Nanobody mutations against a Sporocytophaga ferredoxin domain

The target is a (2Fe-2S) ferredoxin domain-containing protein from Sporocytophaga.

Target sequence: MSKEPKKPEKIFYVCTGSKCKKKGGKLIQKSLKGLIKENKLRNLAVIKTGCTDRCKLGPVVCVQPENSWHFFMDVQKAAGLLEEIHEEKNKE

Starting nanobody binder, numbered sequentially along the chain: QVQLQESGGGLVQAGGSLRLSCAASGTLPSDYVGGWYRQAPGKEREFVAAINDEGRTRYADSVKGRFTISRDNAKNTVYLQMNSLKPEDTAVYYCAVYDPRRRYYGYYEYWGQGTQVTVSS

The predicted pose of the binder on its target:
């Protein structure tokens, strides 16, 4: 196991601010972290964010570096997004 | 690509109603998110309402209970029913569509040209 953090290739920014938290943002963040860990996707990371002007469309997940924004998220949609990103890597 | 065209704006007396339409040309994925934004003179653009593919909606606090967003998936059209209009609702209303399948450059920006809504007192 690596003793030092590796720089991820892609980062999931999950809004867990008060508006997004009421809609399930914290659950999404925990679910994505669990899936990344369980599947050993060391090139991916999840980072919490506070509310932005887009929190009204929450729960919100932003994927960097491609700057993709995903709204009305839930645990199922977040898992699907993670799977799509993993499969997309295999097609490069 | 996708082009958006708003219609239904105009001049209306306070307390009146208008229905805005946003027709999309081109191909949209079924899971697009539709939205309405508005911008009054000298102010920043602000969120009004949004709707996803499952029919879940969000509204700005200032319009809750007065405005209703809806969509017609067969026509790729998003609507905004505006009731009990107030002078402070006067603005250019912009339709926006987010396409979650744009993985290339993920910051989506399909915007209409805007339609003027003017509410007289």
């Amino acid at each position: 196991m690596s003793k030092e953090p590796k720089k991820p290739e892609k980062i999931f920014y999950v809004c867990t601010g008060s508006k997004c938290k009421k809609k399930g943002g914290k659950l999404i963040q925990k679910s994505l972290k669990g899936l990344i860990k369980e599947n050993k996707l060391r090139n991916l990371a999840v980072i919490k964010t506070g509310c932005t002007d887009r929190c009204k469309l929450g729960p919100v997940v932003c994927v960097q570096p491609e700057n993709s924004w995903h709204f009305f998220m839930d645990v199922q949609k977040a898992a699907g997004l993670l799977e799509e990103i993993h499969e997309e890597k295999n097609k490069e | 690509q996708v082009q958006l065209q708003e219609s239904g704006g105009g001049l209306v007396q306070a307390g009146g109603s208008l229905r805005l339409s946003c027709a999309a040309s081109g191909t949209l994925p079924s899971d697009y998110v539709g939205g309405w934004y508005r911008q009054a003179p000298g102010k920043e653009r602000e969120f009004v309402a949004a709707i996803n593919d499952e029919g879940r909606t969000r509204y700005a606090d200032s319009v809750k209970g007065r405005f209703t967003i809806s969509r017609d998936n067969a026509k790729n059209t998003v609507y905004l029913q505006m009731n009990s209009l107030k002078p402070e609702d006067t603005a250019v209303y912009y339709c926006a569509v987010y396409d979650p399948r744009r993985r290339y450059y993920g910051y989506y920006e399909y915007w209409g040209q805007g339609t003027q809504v003017t509410v007289s007192s």

All structures and outcomes here are computed predictions, not experimental measurements.

Trial 1. Is the binder with arginine 56 to tryptophan, in CDR2, stronger or weaker than the starting design?

Prediction: Weaker. Neither version can be placed reliably on the target, so contacts cannot explain the difference. The starting design remains the incumbent, the best design so far.

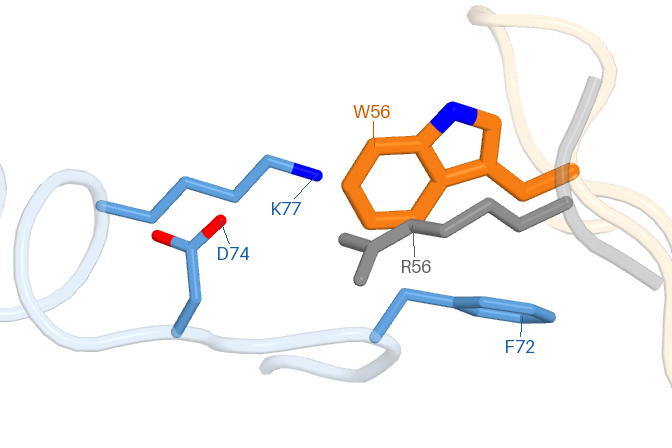
Arginine 56 to tryptophan near target Phe72, Asp74 and Lys77, with the old side chain gray, the new one orange and target residues blue. In every panel, a dashed line is a polar contact in that particular model; the discussion ignores those that don't recur across predictions.

Trial 2. Briefly, what does arginine 56 to proline do to binding?

Prediction: Impairs it. Proline restricts the backbone and may suit this part of CDR2 poorly, but there is again no dependable structure to consult.

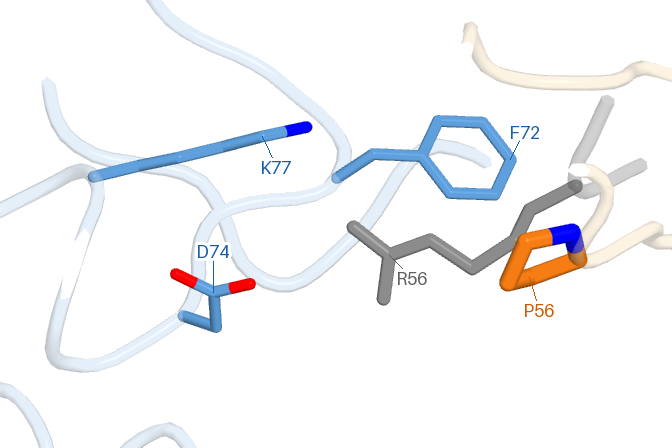
Arginine 56 to proline, with target Phe72, Asp74 and Lys77.

Trial 3. Following proline 100 to tyrosine, in CDR3, how does the binder compare with the incumbent?

Prediction: It binds better. A credible complex emerges, with binder Tyr100 resting against target Trp69 and His70. The aromatic ring plausibly complements these two rings, and removing proline may also free the loop. The mutation is kept.

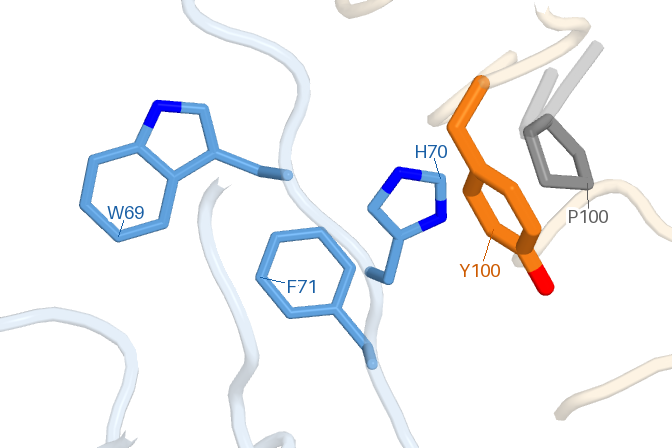
Proline 100 to tyrosine, with target Trp69, His70 and Phe71.

Trial 4. Suppose the binder carries tyrosine 100 to arginine. Does it become a poorer binder?

Prediction: Yes, a poorer one. The ring that meets target Trp69 and His70 is gone, and the binder's placement becomes uncertain. A flexible, charged side chain seems an inadequate substitute on this aromatic patch.

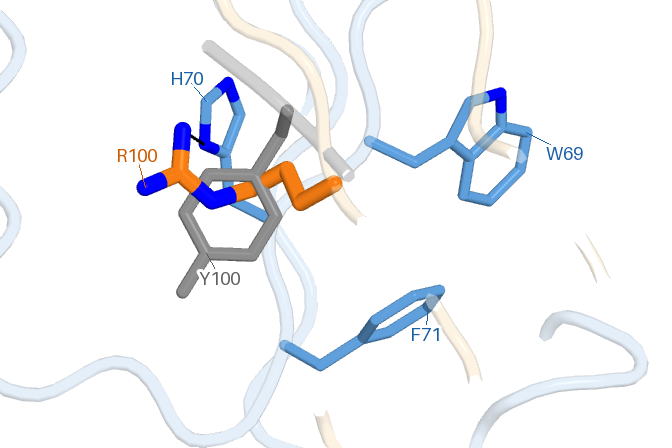
Tyrosine 100 to arginine, with target Trp69, His70 and Phe71.

Trial 5. After isoleucine 51 to tyrosine, in CDR2, does the binder attach better than the incumbent?

Prediction: No, it attaches less well. Binder Ile51 only grazes target Phe72, yet the variant has no reliable placement. This position usually faces a nanobody's core, so a larger ring may disturb the loop's support.

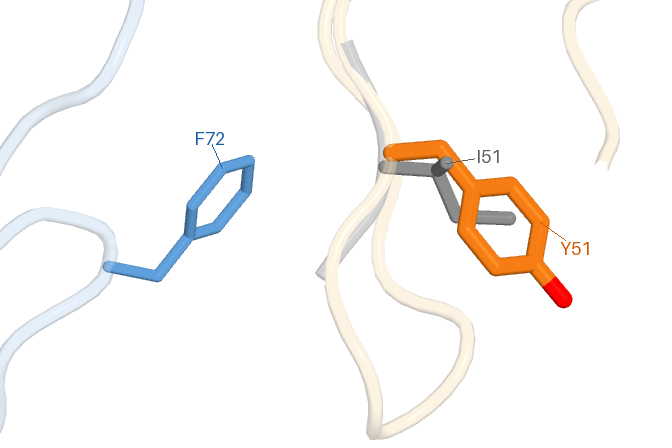
Isoleucine 51 to tyrosine, with target Phe72.

Trial 6. Is it harmful or helpful to combine proline 29 to serine in CDR1, aspartate 53 to glutamate in CDR2 and tyrosine 105 to arginine in CDR3?

Prediction: Very helpful, apparently. Binder position 29 makes no lasting contact in either form. Binder Asp53 hardly reaches target Lys77, whereas the longer glutamate forms a salt bridge with it. Binder Tyr105 lies against target Glu66, while Arg105 lies against target Glu88 and pairs with its charge, despite the target's positive Lys10 nearby. The new salt bridges may explain the gain, but no single mutation can be credited. All three enter the incumbent.

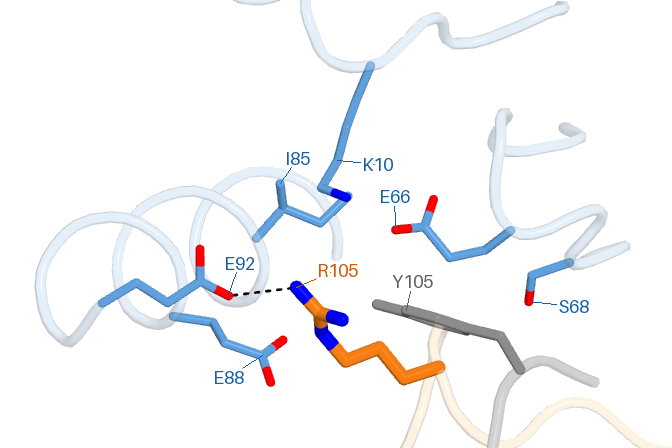
Tyrosine 105 to arginine, with target Lys10, Glu66, Ser68, Ile85, Glu88 and Glu92.

Trial 7. Is the binder stronger or weaker with arginine 58 to valine in CDR2, plus tyrosine 100 to isoleucine and tyrosine 107 to phenylalanine in CDR3?

Prediction: Much weaker. In the incumbent, Arg58 and Tyr100 hydrogen-bond to the target backbone at Gly58 and Trp69, respectively. Binder Tyr107 hydrogen-bonds to target Arg54 and touches target Ser68 and Trp69. None of the new side chains can form such bonds, which may be why no convincing complex appears, though their separate effects are unknown.

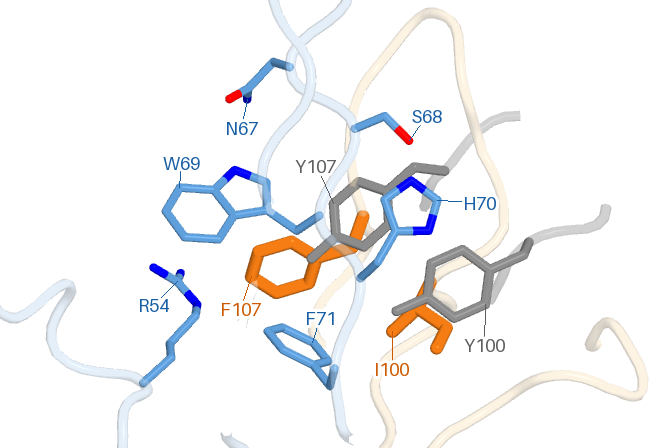
Tyrosine 107 to phenylalanine and tyrosine 100 to isoleucine, with target Arg54 and Asn67 through Phe71.

Trial 8. In short, how does arginine 58 to alanine affect binding?

Prediction: No appreciable effect. Alanine still touches target Phe72 but gives up the bond to target Gly58 and the contact with like-charged target Lys23. Elsewhere, binder Ala50 meets target Leu57 as binder Tyr98 leaves it, binder Asp61 gains a salt bridge to target Lys56, and binder Tyr107 loses its bond to target Arg54. Gains and losses may cancel. The incumbent keeps Arg58.

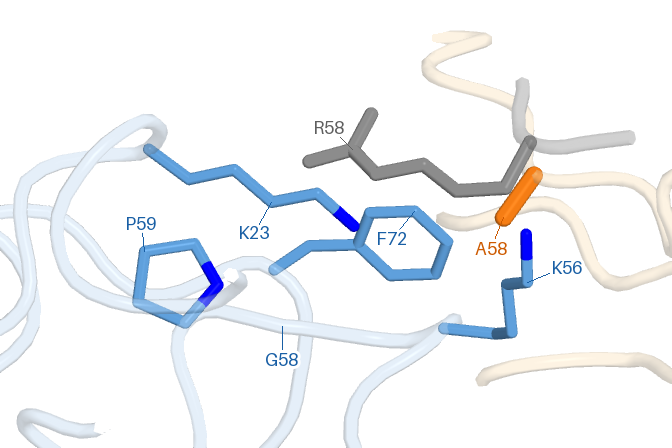
Arginine 58 to alanine, with target Lys23, Lys56, Gly58, Pro59 and Phe72.

Trial 9. Following arginine 56 to tryptophan, tyrosine 100 to tryptophan and arginine 105 to lysine, how does the binder compare with the incumbent?

Prediction: It binds far worse. Binder position 56 stays against target Phe72. Binder Trp100 touches target His70 and Phe71, losing tyrosine's packing and hydrogen bond with target Trp69. Binder Lys105 keeps its charge but loses target Glu88 and finds no stable partner. Any of the three could contribute.

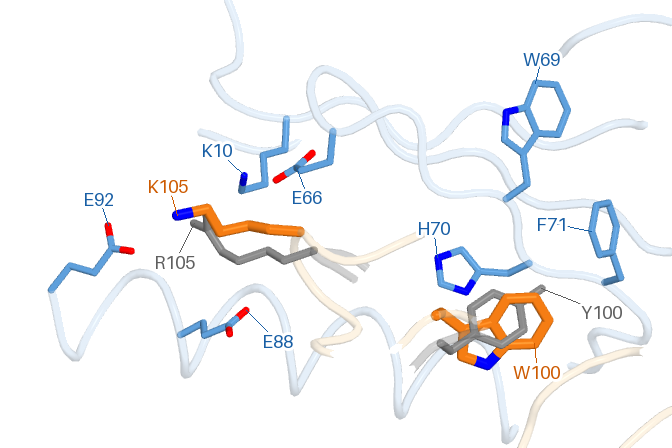
Tyrosine 100 to tryptophan and arginine 105 to lysine, with target residues including Trp69, His70, Phe71 and Glu88.

Trial 10. Suppose the mutation is tyrosine 100 to serine. Is the result a poorer binder?

Prediction: Yes, a poorer one. Serine preserves the hydrogen bond to the backbone of target Trp69, but not the packing against that residue and target His70. Binder Arg105 and Tyr107 also lose packing with target Glu88 and Ser68, respectively, although binder Arg56 gains a salt bridge to target Asp74. The ring appears to matter beyond the hydrogen bond.

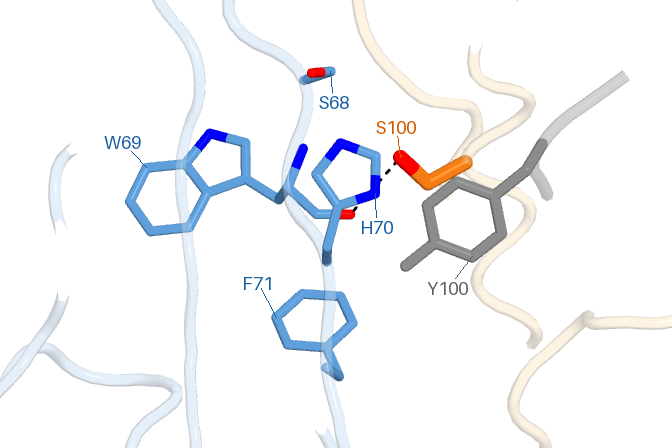
Tyrosine 100 to serine, with target Ser68, Trp69, His70 and Phe71.

Trial 11. After glutamate 109 to aspartate, in CDR3, does the binder attach better than before?

Prediction: No, it attaches less well. Binder Glu109 forms a salt bridge with target Arg54, which aspartate scarcely reaches. The charge is unchanged, so shortening the side chain by one carbon is the likely cause.

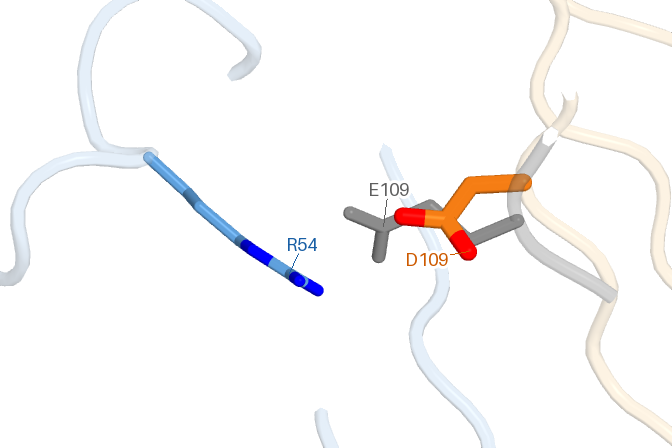
Glutamate 109 to aspartate, with target Arg54.

Trial 12. Is alanine 50 to tyrosine, in CDR2, harmful or helpful?

Prediction: Very harmful, apparently. The methyl group of binder Ala50 sits against target Phe72, and with tyrosine the complex is no longer well defined. There is probably too little room for a ring.

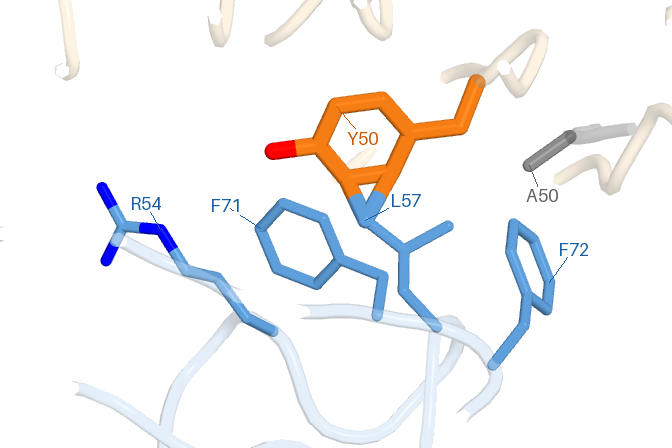
Alanine 50 to tyrosine, with target Arg54, Leu57, Phe71 and Phe72.

Trial 13. Is the alanine 50 to serine variant a stronger or weaker binder than the incumbent?

Prediction: Much weaker. Adding just a hydroxyl beside target Phe72 leaves the binder without a trustworthy placement. Together with the tyrosine result, this suggests that the position needs a side chain both small and nonpolar.

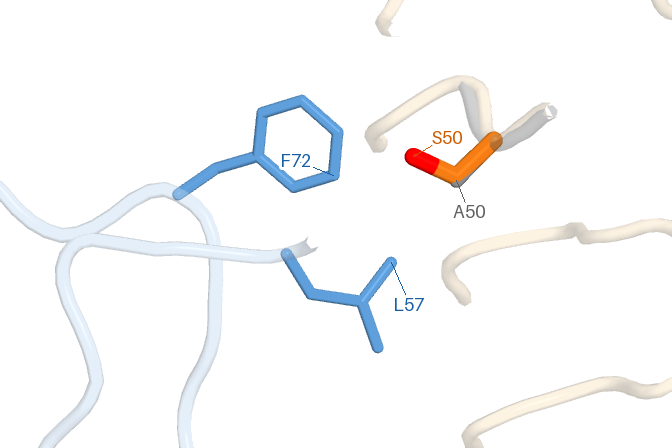
Alanine 50 to serine, laid onto the earlier design's pose, with target Leu57 and Phe72.

Trial 14. Briefly, what does tyrosine 98 to isoleucine, in CDR3, do to binding?

Prediction: Impairs it greatly. Binder Tyr98 spans target Leu57 and Phe71, while isoleucine reaches only the latter. Binder Phe47 also loses target Leu57, and binder Arg105 loses its packing and salt bridge with target Glu88. Binder Tyr100 gains contact with target Phe71, and binder Gly106 forms a backbone hydrogen bond with target Asn67, but these do not compensate. The broad ring may help seat the wider interface.

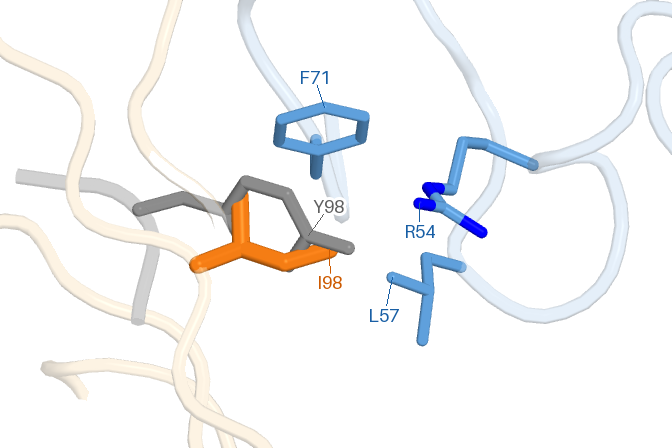
Tyrosine 98 to isoleucine, with target Arg54, Leu57 and Phe71.

Trial 15. Following threonine 57 to valine, in CDR2, how does the binder compare with the incumbent?

Prediction: It binds comparably. These similarly sized side chains both just brush target Phe72, so the hydroxyl seems to matter little. The incumbent keeps Thr57.

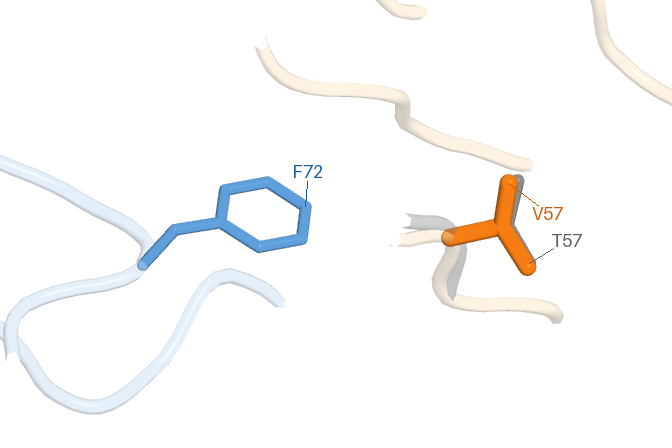
Threonine 57 to valine, with target Phe72.

Trial 16. Suppose glutamate 54 to aspartate, in CDR2, accompanies arginine 58 to lysine and arginine 105 to tyrosine. Does the binder become poorer?

Prediction: No, it is about as good as before. Binder Asp54 retains the salt bridge to target Lys77. Binder Lys58 keeps the bond to target Gly58 and contact with target Phe72, trading packing against target Lys23 for Leu57. Binder Tyr105 touches target Glu88 without a salt bridge, so that bridge may be dispensable in this combination. None of the three is kept.

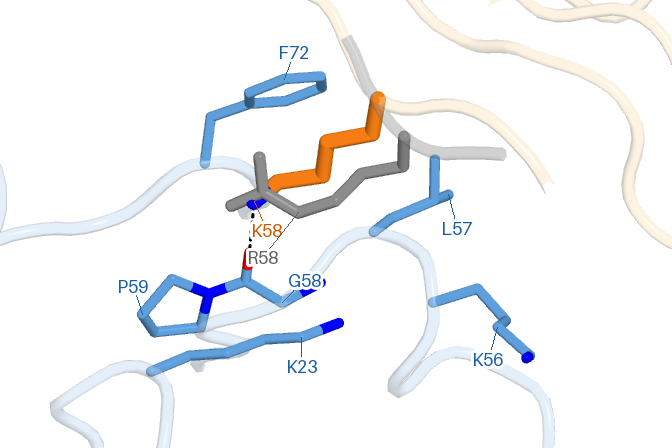
Arginine 58 to lysine, with target Lys23, Lys56 through Pro59, and Phe72.

Trial 17. After asparagine 52 to tyrosine and arginine 56 to serine in CDR2, plus arginine 105 to asparagine, does the binder attach better?

Prediction: No, it attaches far less well. The incumbent's Asn52 and Arg56 both lie against target Phe72, and its Arg105 pairs with target Glu88. The variant cannot be positioned with confidence. Disturbing two neighbours of the same ring may be costly, but the three effects cannot be separated.

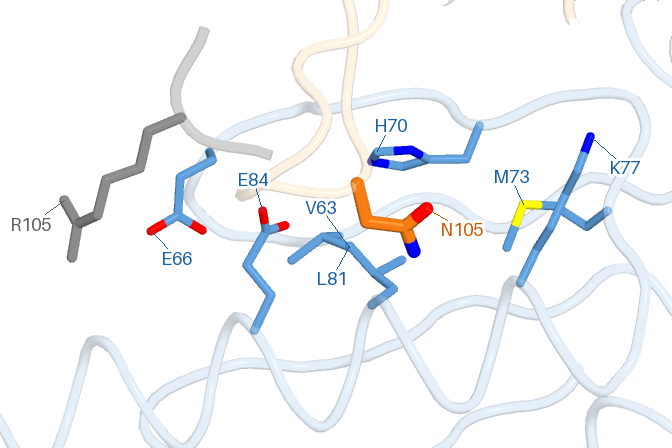
Arginine 105 to asparagine, laid onto the earlier design's pose, with target Val63, Glu66, His70, Met73, Lys77, Leu81 and Glu84.

Trial 18. Is tyrosine 104 to proline, in CDR3, harmful or helpful?

Prediction: Helpful, apparently. Binder Tyr104 touches target Lys10, Val63, Glu66, Leu81, Ile85 and Glu88, with hydrogen bonds to target Ser68 and Glu88. Proline makes no persistent contact, so its own contacts do not explain the gain. It may reshape or stiffen the loop, since binder Arg105 adds a salt bridge to target Glu66. Binder Ala50 also gains contact with target Leu57. The mutation is kept.

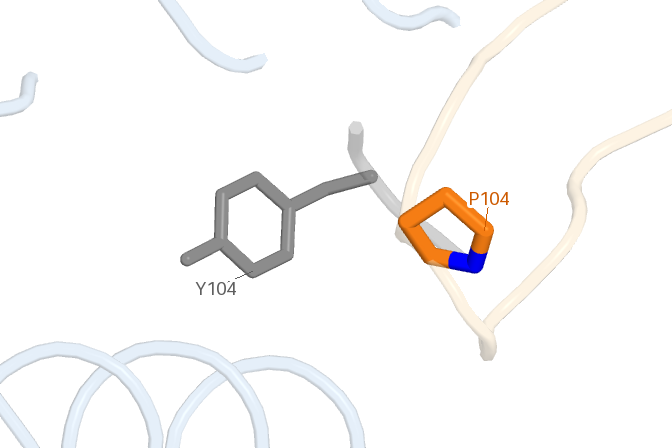
Tyrosine 104 to proline, with the old binder laid onto the new pose and no target residue close enough to draw.

This incumbent is the best design overall, predicted to bind far better than the start through a confidently modelled interface. It carries proline 29 to serine, aspartate 53 to glutamate, proline 100 to tyrosine, tyrosine 104 to proline and tyrosine 105 to arginine.

Final sequence: QVQLQESGGGLVQAGGSLRLSCAASGTLSSDYVGGWYRQAPGKEREFVAAINEEGRTRYADSVKGRFTISRDNAKNTVYLQMNSLKPEDTAVYYCAVYDYRRRPRGYYEYWGQGTQVTVSS

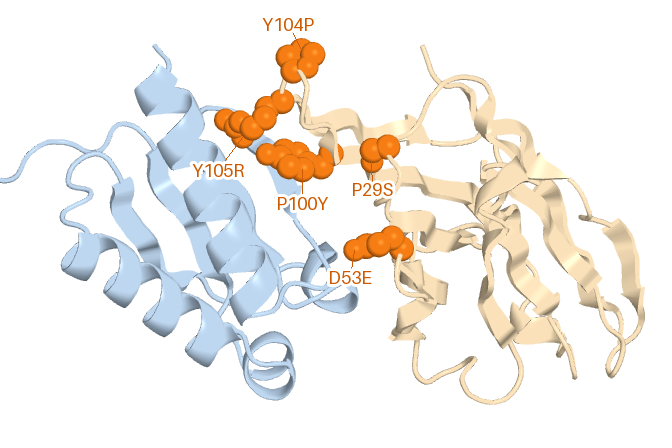
The whole final complex, with the target pale blue, the binder pale orange and side chains that differ from the start as orange spheres.

The predictions favor a binder that covers the target's Leu57 and its aromatic stretch from Trp69 to Phe72. On the binder, that means tyrosines at 98 and 100 and a small, nonpolar alanine at 50. Binder Val33, Asn52, Arg56 and Arg58 also surround target Phe72, while binder Phe47 covers target Lys56 and Leu57, and binder Tyr107 covers target Ser68 and Trp69.

Around this patch, the predictions favor complementary charges with enough reach, most clearly binder Glu109 opposite target Arg54. Binder Glu53 and Glu54 pair with target Lys77, binder Arg102 with target Glu84, and binder Arg105 with target Glu66 and Glu88, though none of these is tested alone. Proline is preferred to tyrosine at binder position 104, while 57 tolerates valine and 58 tolerates alanine. The binder changes to avoid are bulk or polarity at 50, tyrosine at 51, loss of the rings at 98 or 100, a shorter acid at 109 and, at least in the starting design, tryptophan or proline at 56.